An isoleucine on one of the target's strands lay at the heart of this binding site, with other nonpolar side chains nearby and charged residues around the rim. The target was an AraC-type arabinose-binding/dimerisation domain-containing protein from Paenibacillaceae, possibly a single domain of it, and the binder was a helical minibinder of 65 residues. Every structure and effect described here was computed rather than measured, with outcomes resting on how a predictive model scored the interface.

Target sequence: MHRHDPFLASSRFLLIFLDSAPGNKNMQTYDLNNHLESAPKHIGALMGFERTKVLQLQLRAGAFVPEHDTDADVLIIVQKGTAVFDFSGKQVELTPQTLLHMLPLEKHSVRALDEDVEMVVIRIER

Starting binder: MKEEIYEILKKALEEAKGMSSSEKYAYFKKVLEENGITKEEVYEVSKELNDDEVFVLMYFLIIYE

Predicted complex (target, then binder):
């Protein structure tokens, strides 16, 4: 019924459709679902492009991620709750009103305090 | 089976001390391949045993995929 039926295969219509197809040249969204119903901690990939990876990190109240580092810049945004990052004895509190930037190879640990915390972690290789 | 996987992962974490982040990833990937352990099994072990160090191992597997 639709004249747009692409197998009638006007290459003009096909090329226009491909050029404007969703996901090739347009914005995309990624849901930030909570996974703490089934686990005290959650880490998962959301998406990536070029030298960037975007992860979801969620901790139930009192949960802990031991000291580690990575050889990339890391940006951290909190959606809900409060996270405490420990950098070689210096503690930094992150809230939904805070943005953290970690330099490559900065060792850190992370804990949730009295409530669950939900974070997006953006890792950018230099 | 899960206990066996957990022991393998804990040994790997101990042996990886002192490695750089990229070296750790390569090592952990090798350990998983040699032992037939999937990423899903690592995640399940981390969740069921609530092990903080195995959770960090899961982070390395994700960022270097």
């Amino acid at each position: 019924m639709h004249r747009h039926d692409p197998f009638l295969a006007s290459s003009r219509f096909l090329l226009i459709f491909l050029d404007s197809a969703p996901g090739n040249k347009n914005m995309q969204t990624y849901d930030l679902n909570n996974h703490l119903e089934s686990a005290p901690k959650h880490i998962g990939a959301l998406m990536g492009f070029e030298r960037t990876k975007v992860l979801q990190l969620q901790l139930r109240a009192g949960a802990f991620v031991p000291e580690h580092d990575t050889d990339a810049d890391v940006l951290i945004i909190v959606q809900k709750g409060t996270a405490v990052f420990d950098f070689s004895g210096k503690q930094v509190e992150l809230t939904p009103q805070t943005l953290l930037h970690m330099l490559p190879l900065e060792k850190h640990s992370v804990r949730a305090l009295d409530e669950d915390v939900e974070m997006v972690v953006i890792r950018i290789e230099r | 089976m899960k206990e066996e996987i957990y022991e393998i992962l804990k040994k790997a974490l101990e042996e990886a001390k002192g490695m750089s982040s990229s070296e750790k990833y390569a090592y952990f990937k090798k350990v998983l391949e040699e032992n037939g352990i999937t990423k899903e099994e690592v995640y399940e072990v981390s969740k069921e045993l609530n092990d903080d160090e195995v959770f960090v191992l899961m982070y390395f597997l994700i960022i270097y995929e």

The binder's fourth helix supplied most of the starting interface. Its F55, M58, Y59 and I62 gathered around that isoleucine, target I43, while binder V56 rested against target P66 and H68, and binder D52 formed a salt bridge with target K41. Each round altered the current lead, meaning the best design up to that point.

The first round introduced S22R in the binder's second helix, and the modelled interface improved greatly. The serine had made no lasting contact, whereas the arginine formed salt bridges with target D71 and E125. Binder Y64 gained a hydrogen bond to target T70, and binder S21 lost its bonds to target D69. Pairing one long, positive side chain with two acids apparently outweighed both that loss and the nearness of the positive target R123. This design became the current lead.

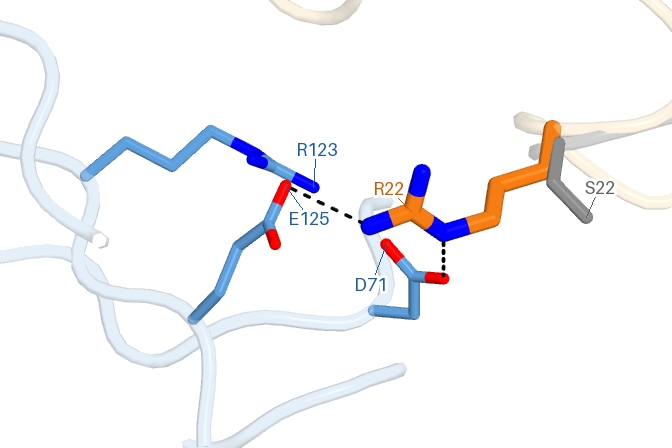
S22R beside target D71, R123 and E125, with the old side chain in gray, the new one in orange and target residues in blue. Each close-up shows one of several predicted models, with close polar atoms joined by dashes; a bond that most other predictions lack is treated as absent in the text.

Y59E and I63Q, tried together in the fourth helix, were predicted to be very damaging. The tyrosine had lain against target I43, L55 and H68; the glutamate instead hydrogen-bonded to target T70, while the glutamine kept the isoleucine's contact with target R123. The binder shifted, and its R22 lost the bridge to target E125. Stripping away nonpolar surface was a likely cause, though the two replacements could not be judged separately.

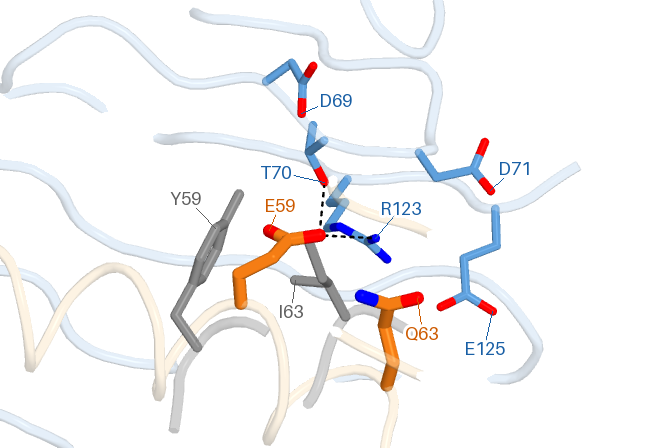
Y59E and I63Q near target D69, T70, D71, R123 and E125, with the old binder laid onto the new pose.

With V56E, predicted binding was sharply reduced. The valine had fitted against target P66 and H68, but the variant could not be placed on the target with confidence, leaving its contacts unknown. A carboxylate is costly to take out of water, and a proline ring would offer little in return.

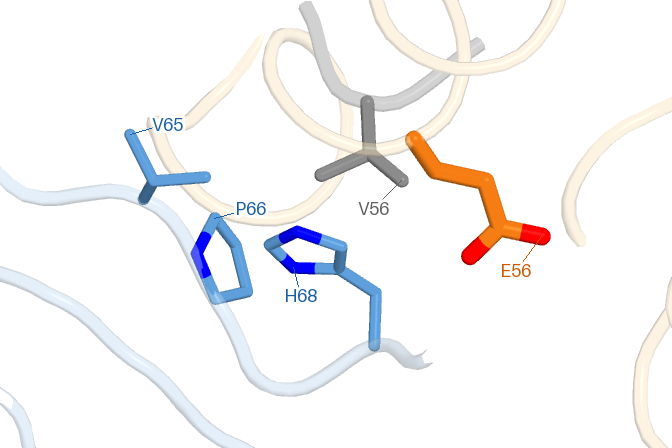
V56E near target V65, P66 and H68, with the variant laid onto the earlier design's pose.

The next round combined K47S and Y64H, and the result was inferior by the score. The lysine, in the third helix, had leaned on target A39, which the serine only grazed. The tyrosine had hydrogen-bonded to target T70, D71 and R123, a network the shorter histidine did not sustain. Binder R22 also lost its bridge to target D71. Either replacement could have contributed.

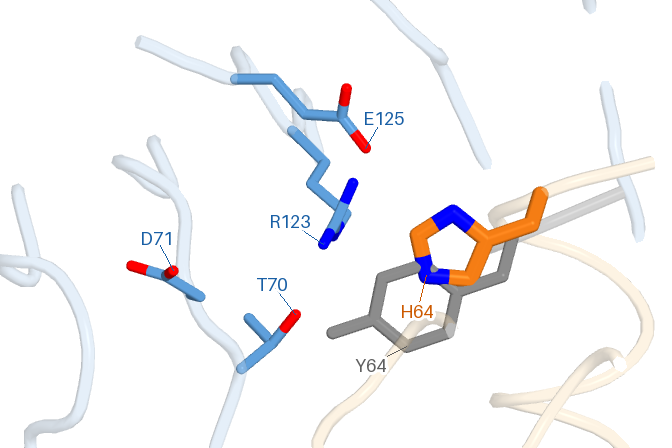
Y64H among target T70, D71, R123 and E125.

I63R was predicted to destabilize the complex severely. The isoleucine had packed against target R123, and no reliable binding arrangement emerged for the arginine variant. Repulsion from target R123 and nearby K53 was a plausible reason, but only an inference.

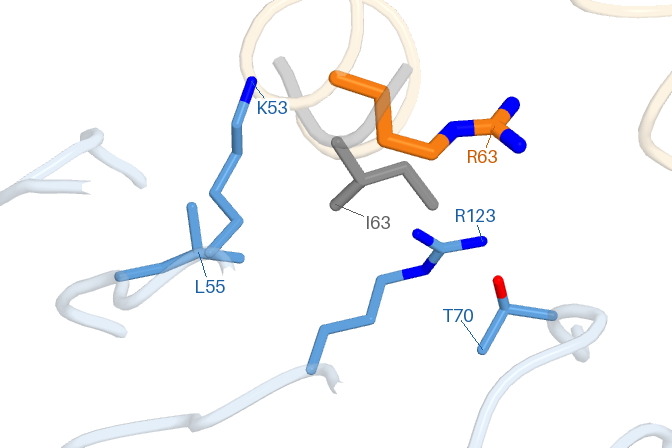
I63R near target K53, L55, T70 and R123, with the variant laid onto the earlier design's pose.

At the binder's last residue, E65M made the modelled interface deteriorate. The glutamate had made a backbone hydrogen bond to target K53, whereas the methionine found no stable partner. Binder M58 also left target I43, although binder S21 regained its bonds to target D69. Because the lost bond involved the backbone, the side chain's role was probably indirect, perhaps holding the chain end near the lysine through its negative charge.

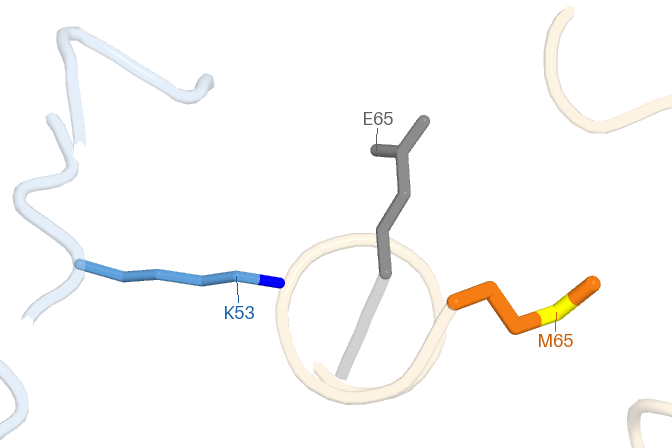
E65M beside target K53.

D52E, in the fourth helix, reduced predicted binding. The glutamate kept the contact with target P66 and added one with F64, but the aspartate's salt bridge to target K41 disappeared. The charge was the same, so the extra methylene group seemed to carry it out of position.

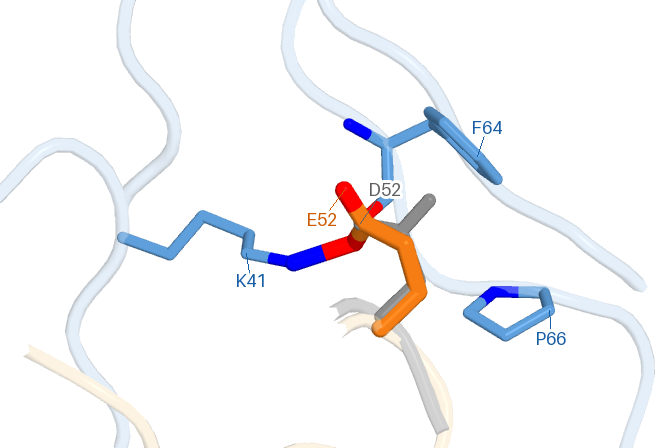
D52E with target K41, F64 and P66.

I62L was predicted to be advantageous. The isoleucine had touched target I43 and A45; the leucine kept I43 and reached G44 and L55. Its backbone no longer bonded to target K53, and binder Y59 moved off target I43. Leucine branches farther from the backbone and suits a helix well, which may have let it settle better on this nonpolar strand surface. It joined R22 in the current lead.

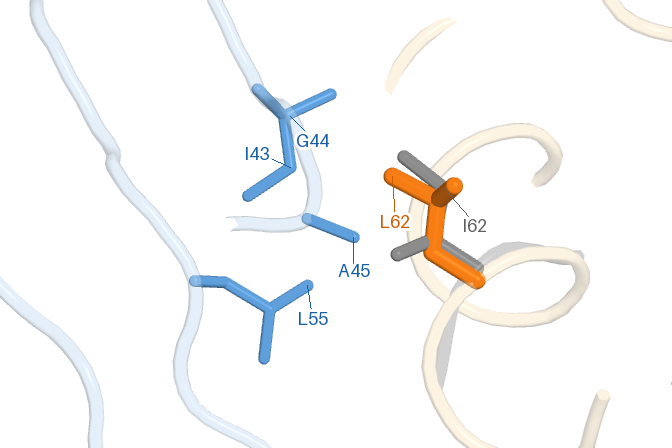
I62L against target I43, G44, A45 and L55.

The following round tested D52P, which proved inferior by the score. Like the earlier glutamate, proline lay against target F64 and P66 and made no bridge to K41. Two very different side chains had thus given up the same ion pair and both fared worse, suggesting that it was worth more than the added packing.

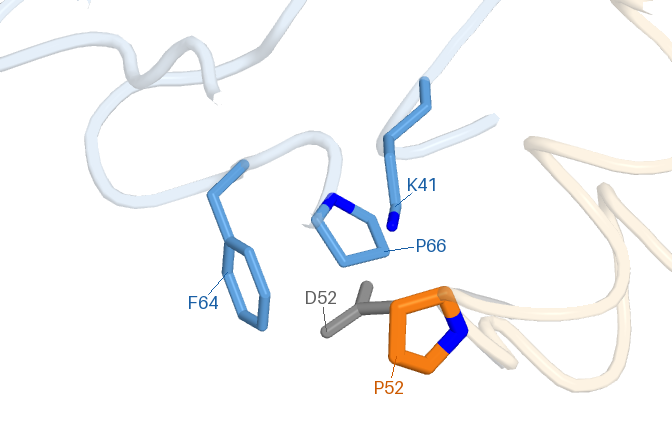
D52P with target K41, F64 and P66.

When K47I and Y59I were made together, the modelled interface improved. Binder I47 rested on target A39, as the lysine had. Position 59 traded the tyrosine's contact with target H68 for an isoleucine contact with target I43, and binder L62 gained a backbone hydrogen bond to target K53. Binder N50 left target P40, and binder Y64 lost its bond to target R123. Compact hydrophobic side chains plausibly suited both spots, but neither was tested alone. Both were carried into the current lead.

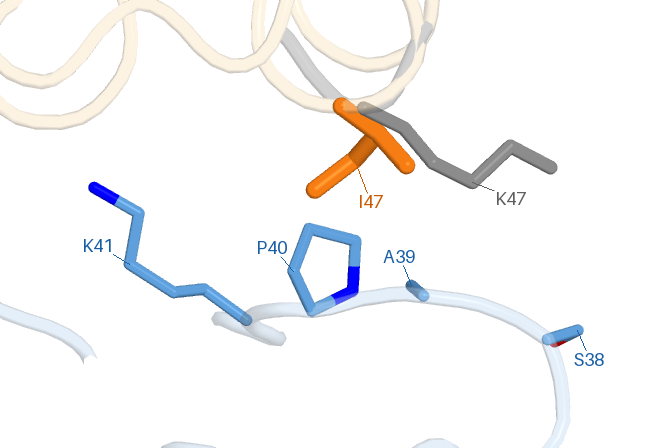
K47I beside target S38, A39, P40 and K41.

Pairing D52P with V56E was predicted to destabilize the complex heavily. The proline again gave up the bridge to target K41 while touching F64 and P66, and the glutamate kept the valine's contact with target H68 but lost P66. Each replacement had already been unfavorable on an earlier lead, and neither rescued the other.

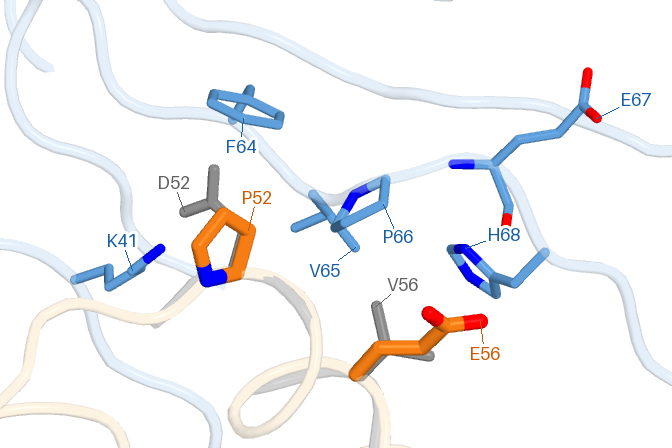
D52P and V56E around target K41, F64, P66 and H68.

V56E was then combined with I63M, and predicted binding was reduced. The glutamate merely brushed target P66, E67 and H68. The methionine exchanged the isoleucine's contact with target L55 for one with T70, stayed against R123 and added a backbone hydrogen bond to it. Binder L62 lost its bond to target K53. Given its earlier behavior, the glutamate was the likelier source of the decline.

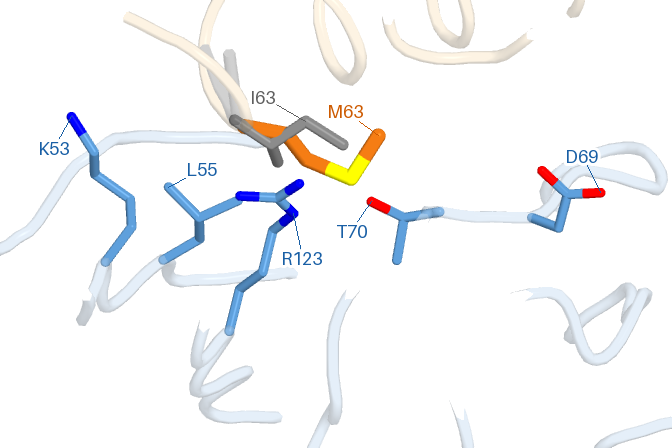
I63M among target K53, L55, D69, T70 and R123.

Two conservative replacements, R22K and I59L, together made the modelled interface deteriorate. Lysine preserved the salt bridge to target D71 but not the one to E125, perhaps because its single amino group spans less than arginine's broad guanidinium. Leucine lay against target H68 where isoleucine had met I43. Both losses could have mattered, even though charge and hydrophobicity were conserved.

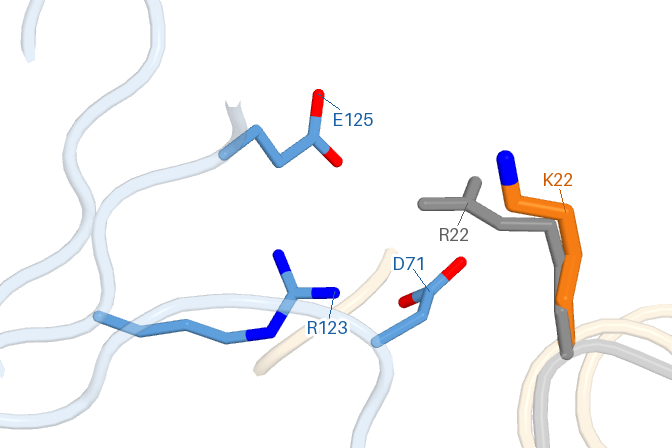
R22K with target D71, R123 and E125.

R22S with V56A gave a design far inferior by the score. Restoring serine removed the bridges to target D71 and E125, and binder Y64 lost contacts with D71 too. Alanine still touched target P66 but no longer reached H68. The first round suggested that losing the arginine explained much of this, leaving the cost of the alanine uncertain.

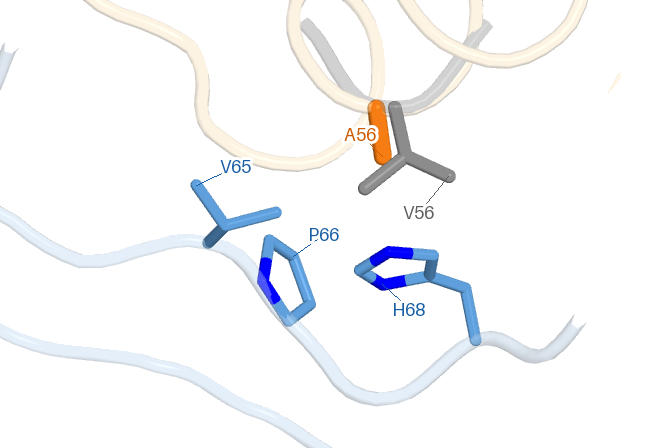
V56A near target V65, P66 and H68.

M58A was predicted to be damaging. The methionine, in the fourth helix, had covered part of target I43, which the alanine scarcely reached. Binder Y43 moved onto that isoleucine, exchanging its hydrogen bond to target H42 for one to the backbone of K41, and binder I47 slid from target A39 to P40. These adjustments apparently could not make up for the missing bulk.

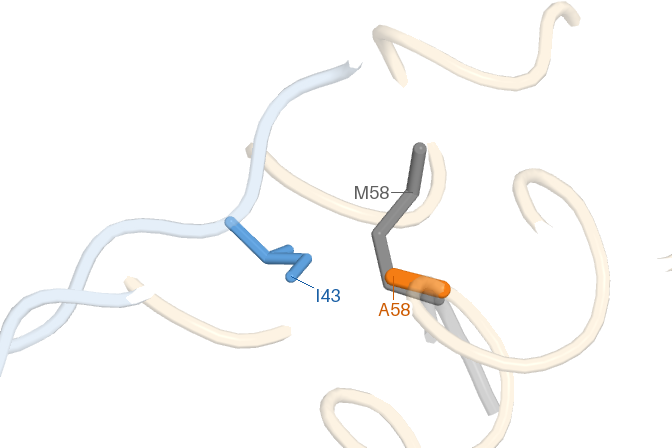
M58A beside target I43.

V56E, applied alone to the current lead, made the modelled interface deteriorate steeply. The valine's packing against target P66 and H68 gave way to glancing contacts, the new acid lay near the target's acidic E67, and binder L62 lost its bond to target K53. Every design carrying this glutamate had fared worse than its parent, consistent with a spot that prefers a nonpolar side chain.

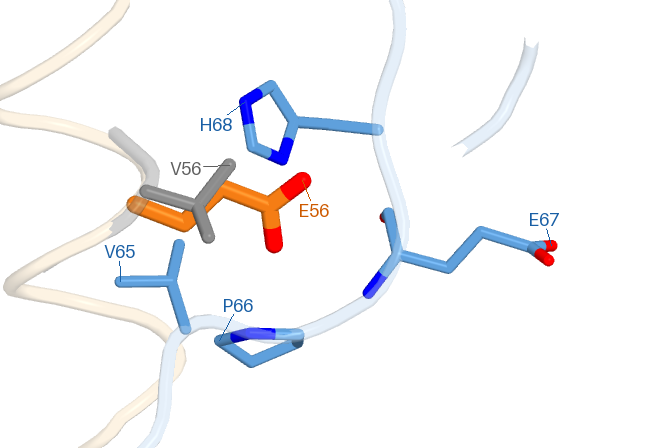
V56E near target V65, P66, E67 and H68.

I63M on its own was predicted to be tolerated, with essentially no change. Contact with target T70 and a backbone hydrogen bond to R123 seemed to offset the loss of contact with target L55 and of the bond from binder L62 to target K53. This supported attributing the earlier pair's decline to V56E. The current lead kept its isoleucine.

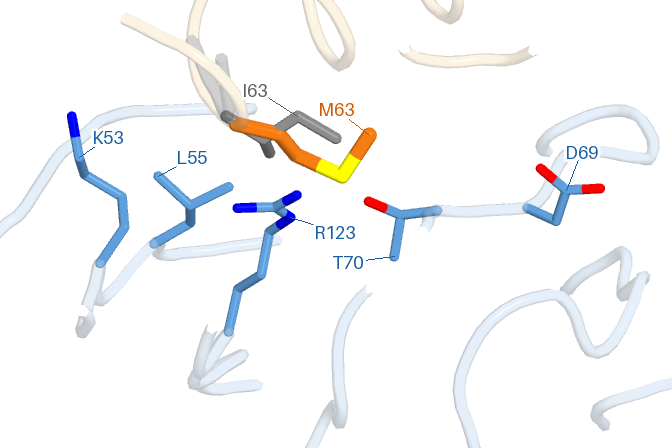
I63M with target K53, L55, D69, T70 and R123.

With S21P and R22E in the second helix, predicted binding was greatly reduced. The serine had only skimmed the target's D69 to D71 loop, while the proline packed against target T70 and L105. The glutamate abolished both of the arginine's salt bridges and put a negative charge beside target D71. Charge reversal was the most direct explanation, although proline might also have disturbed the helix.

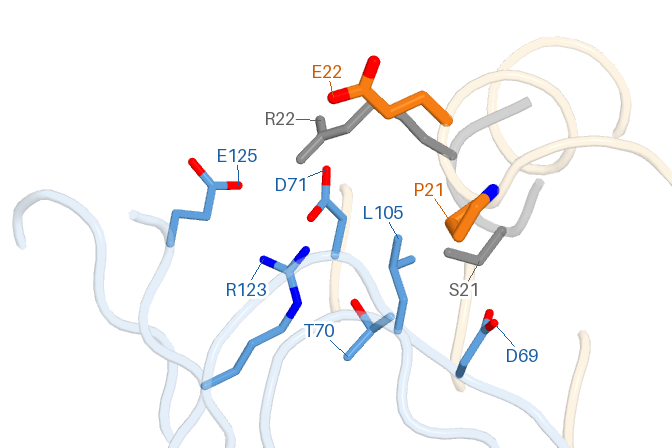
S21P and R22E near target D69, T70, D71, L105 and E125.

A26K left predicted binding practically unchanged. Neither alanine nor lysine at this position in the second helix made a lasting contact with the target, so the added charge appeared to have no partner. The replacement was not kept.

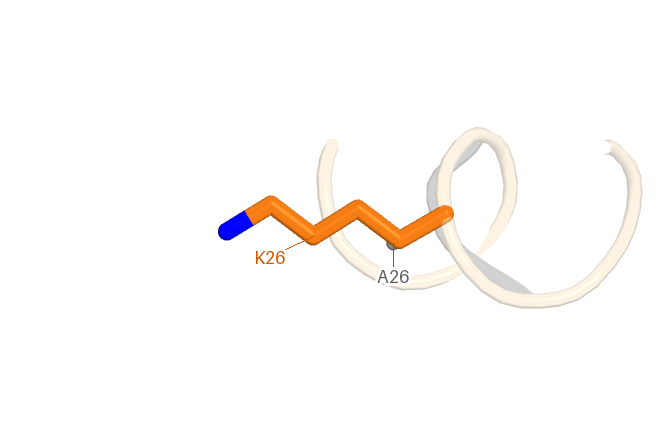
A26K, with no target residue close enough to be drawn.

The best design overall carried S22R, K47I, Y59I and I62L. It was far superior to the starting binder by the score, and its interface was predicted with confidence.

Final binder: MKEEIYEILKKALEEAKGMSSREKYAYFKKVLEENGITKEEVYEVSIELNDDEVFVLMIFLLIYE

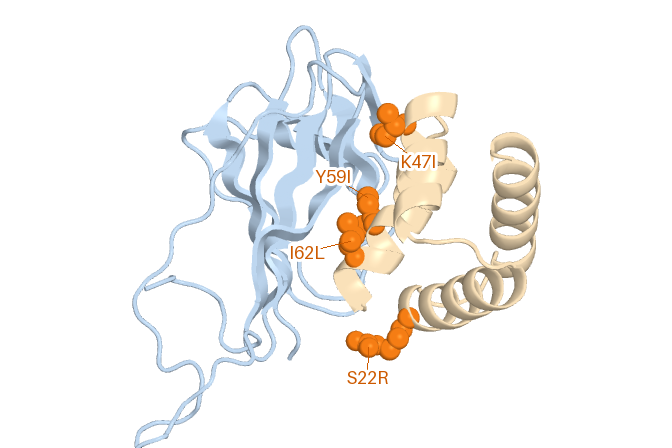
The final complex, with the target in pale blue, the binder in pale orange and the side chains that differ from the start as orange spheres.

Against this target, the predictions favored a closely fitted hydrophobic center. Binder F55, M58, I59 and L62 surrounded target I43, with bulk preferred at 58 and leucine over isoleucine at 62; F55 was never varied. Binder V56 suited target P66 and H68, and either isoleucine or methionine served at 63 beside target R123. Isoleucines at 47 and 59 were favored as a pair.

At the rim, the predictions favored charges with the right reach: arginine at binder position 22 for target D71 and E125, and aspartate at 52 for target K41. They also supported keeping binder Y64 beside target T70 and D71, and binder E65 near target K53. The choices to avoid were glutamate at 56, arginine at 63, alanine at 58 and replacements that broke the salt bridges, along with acids at 22 or 59, though those two were seen only alongside other changes.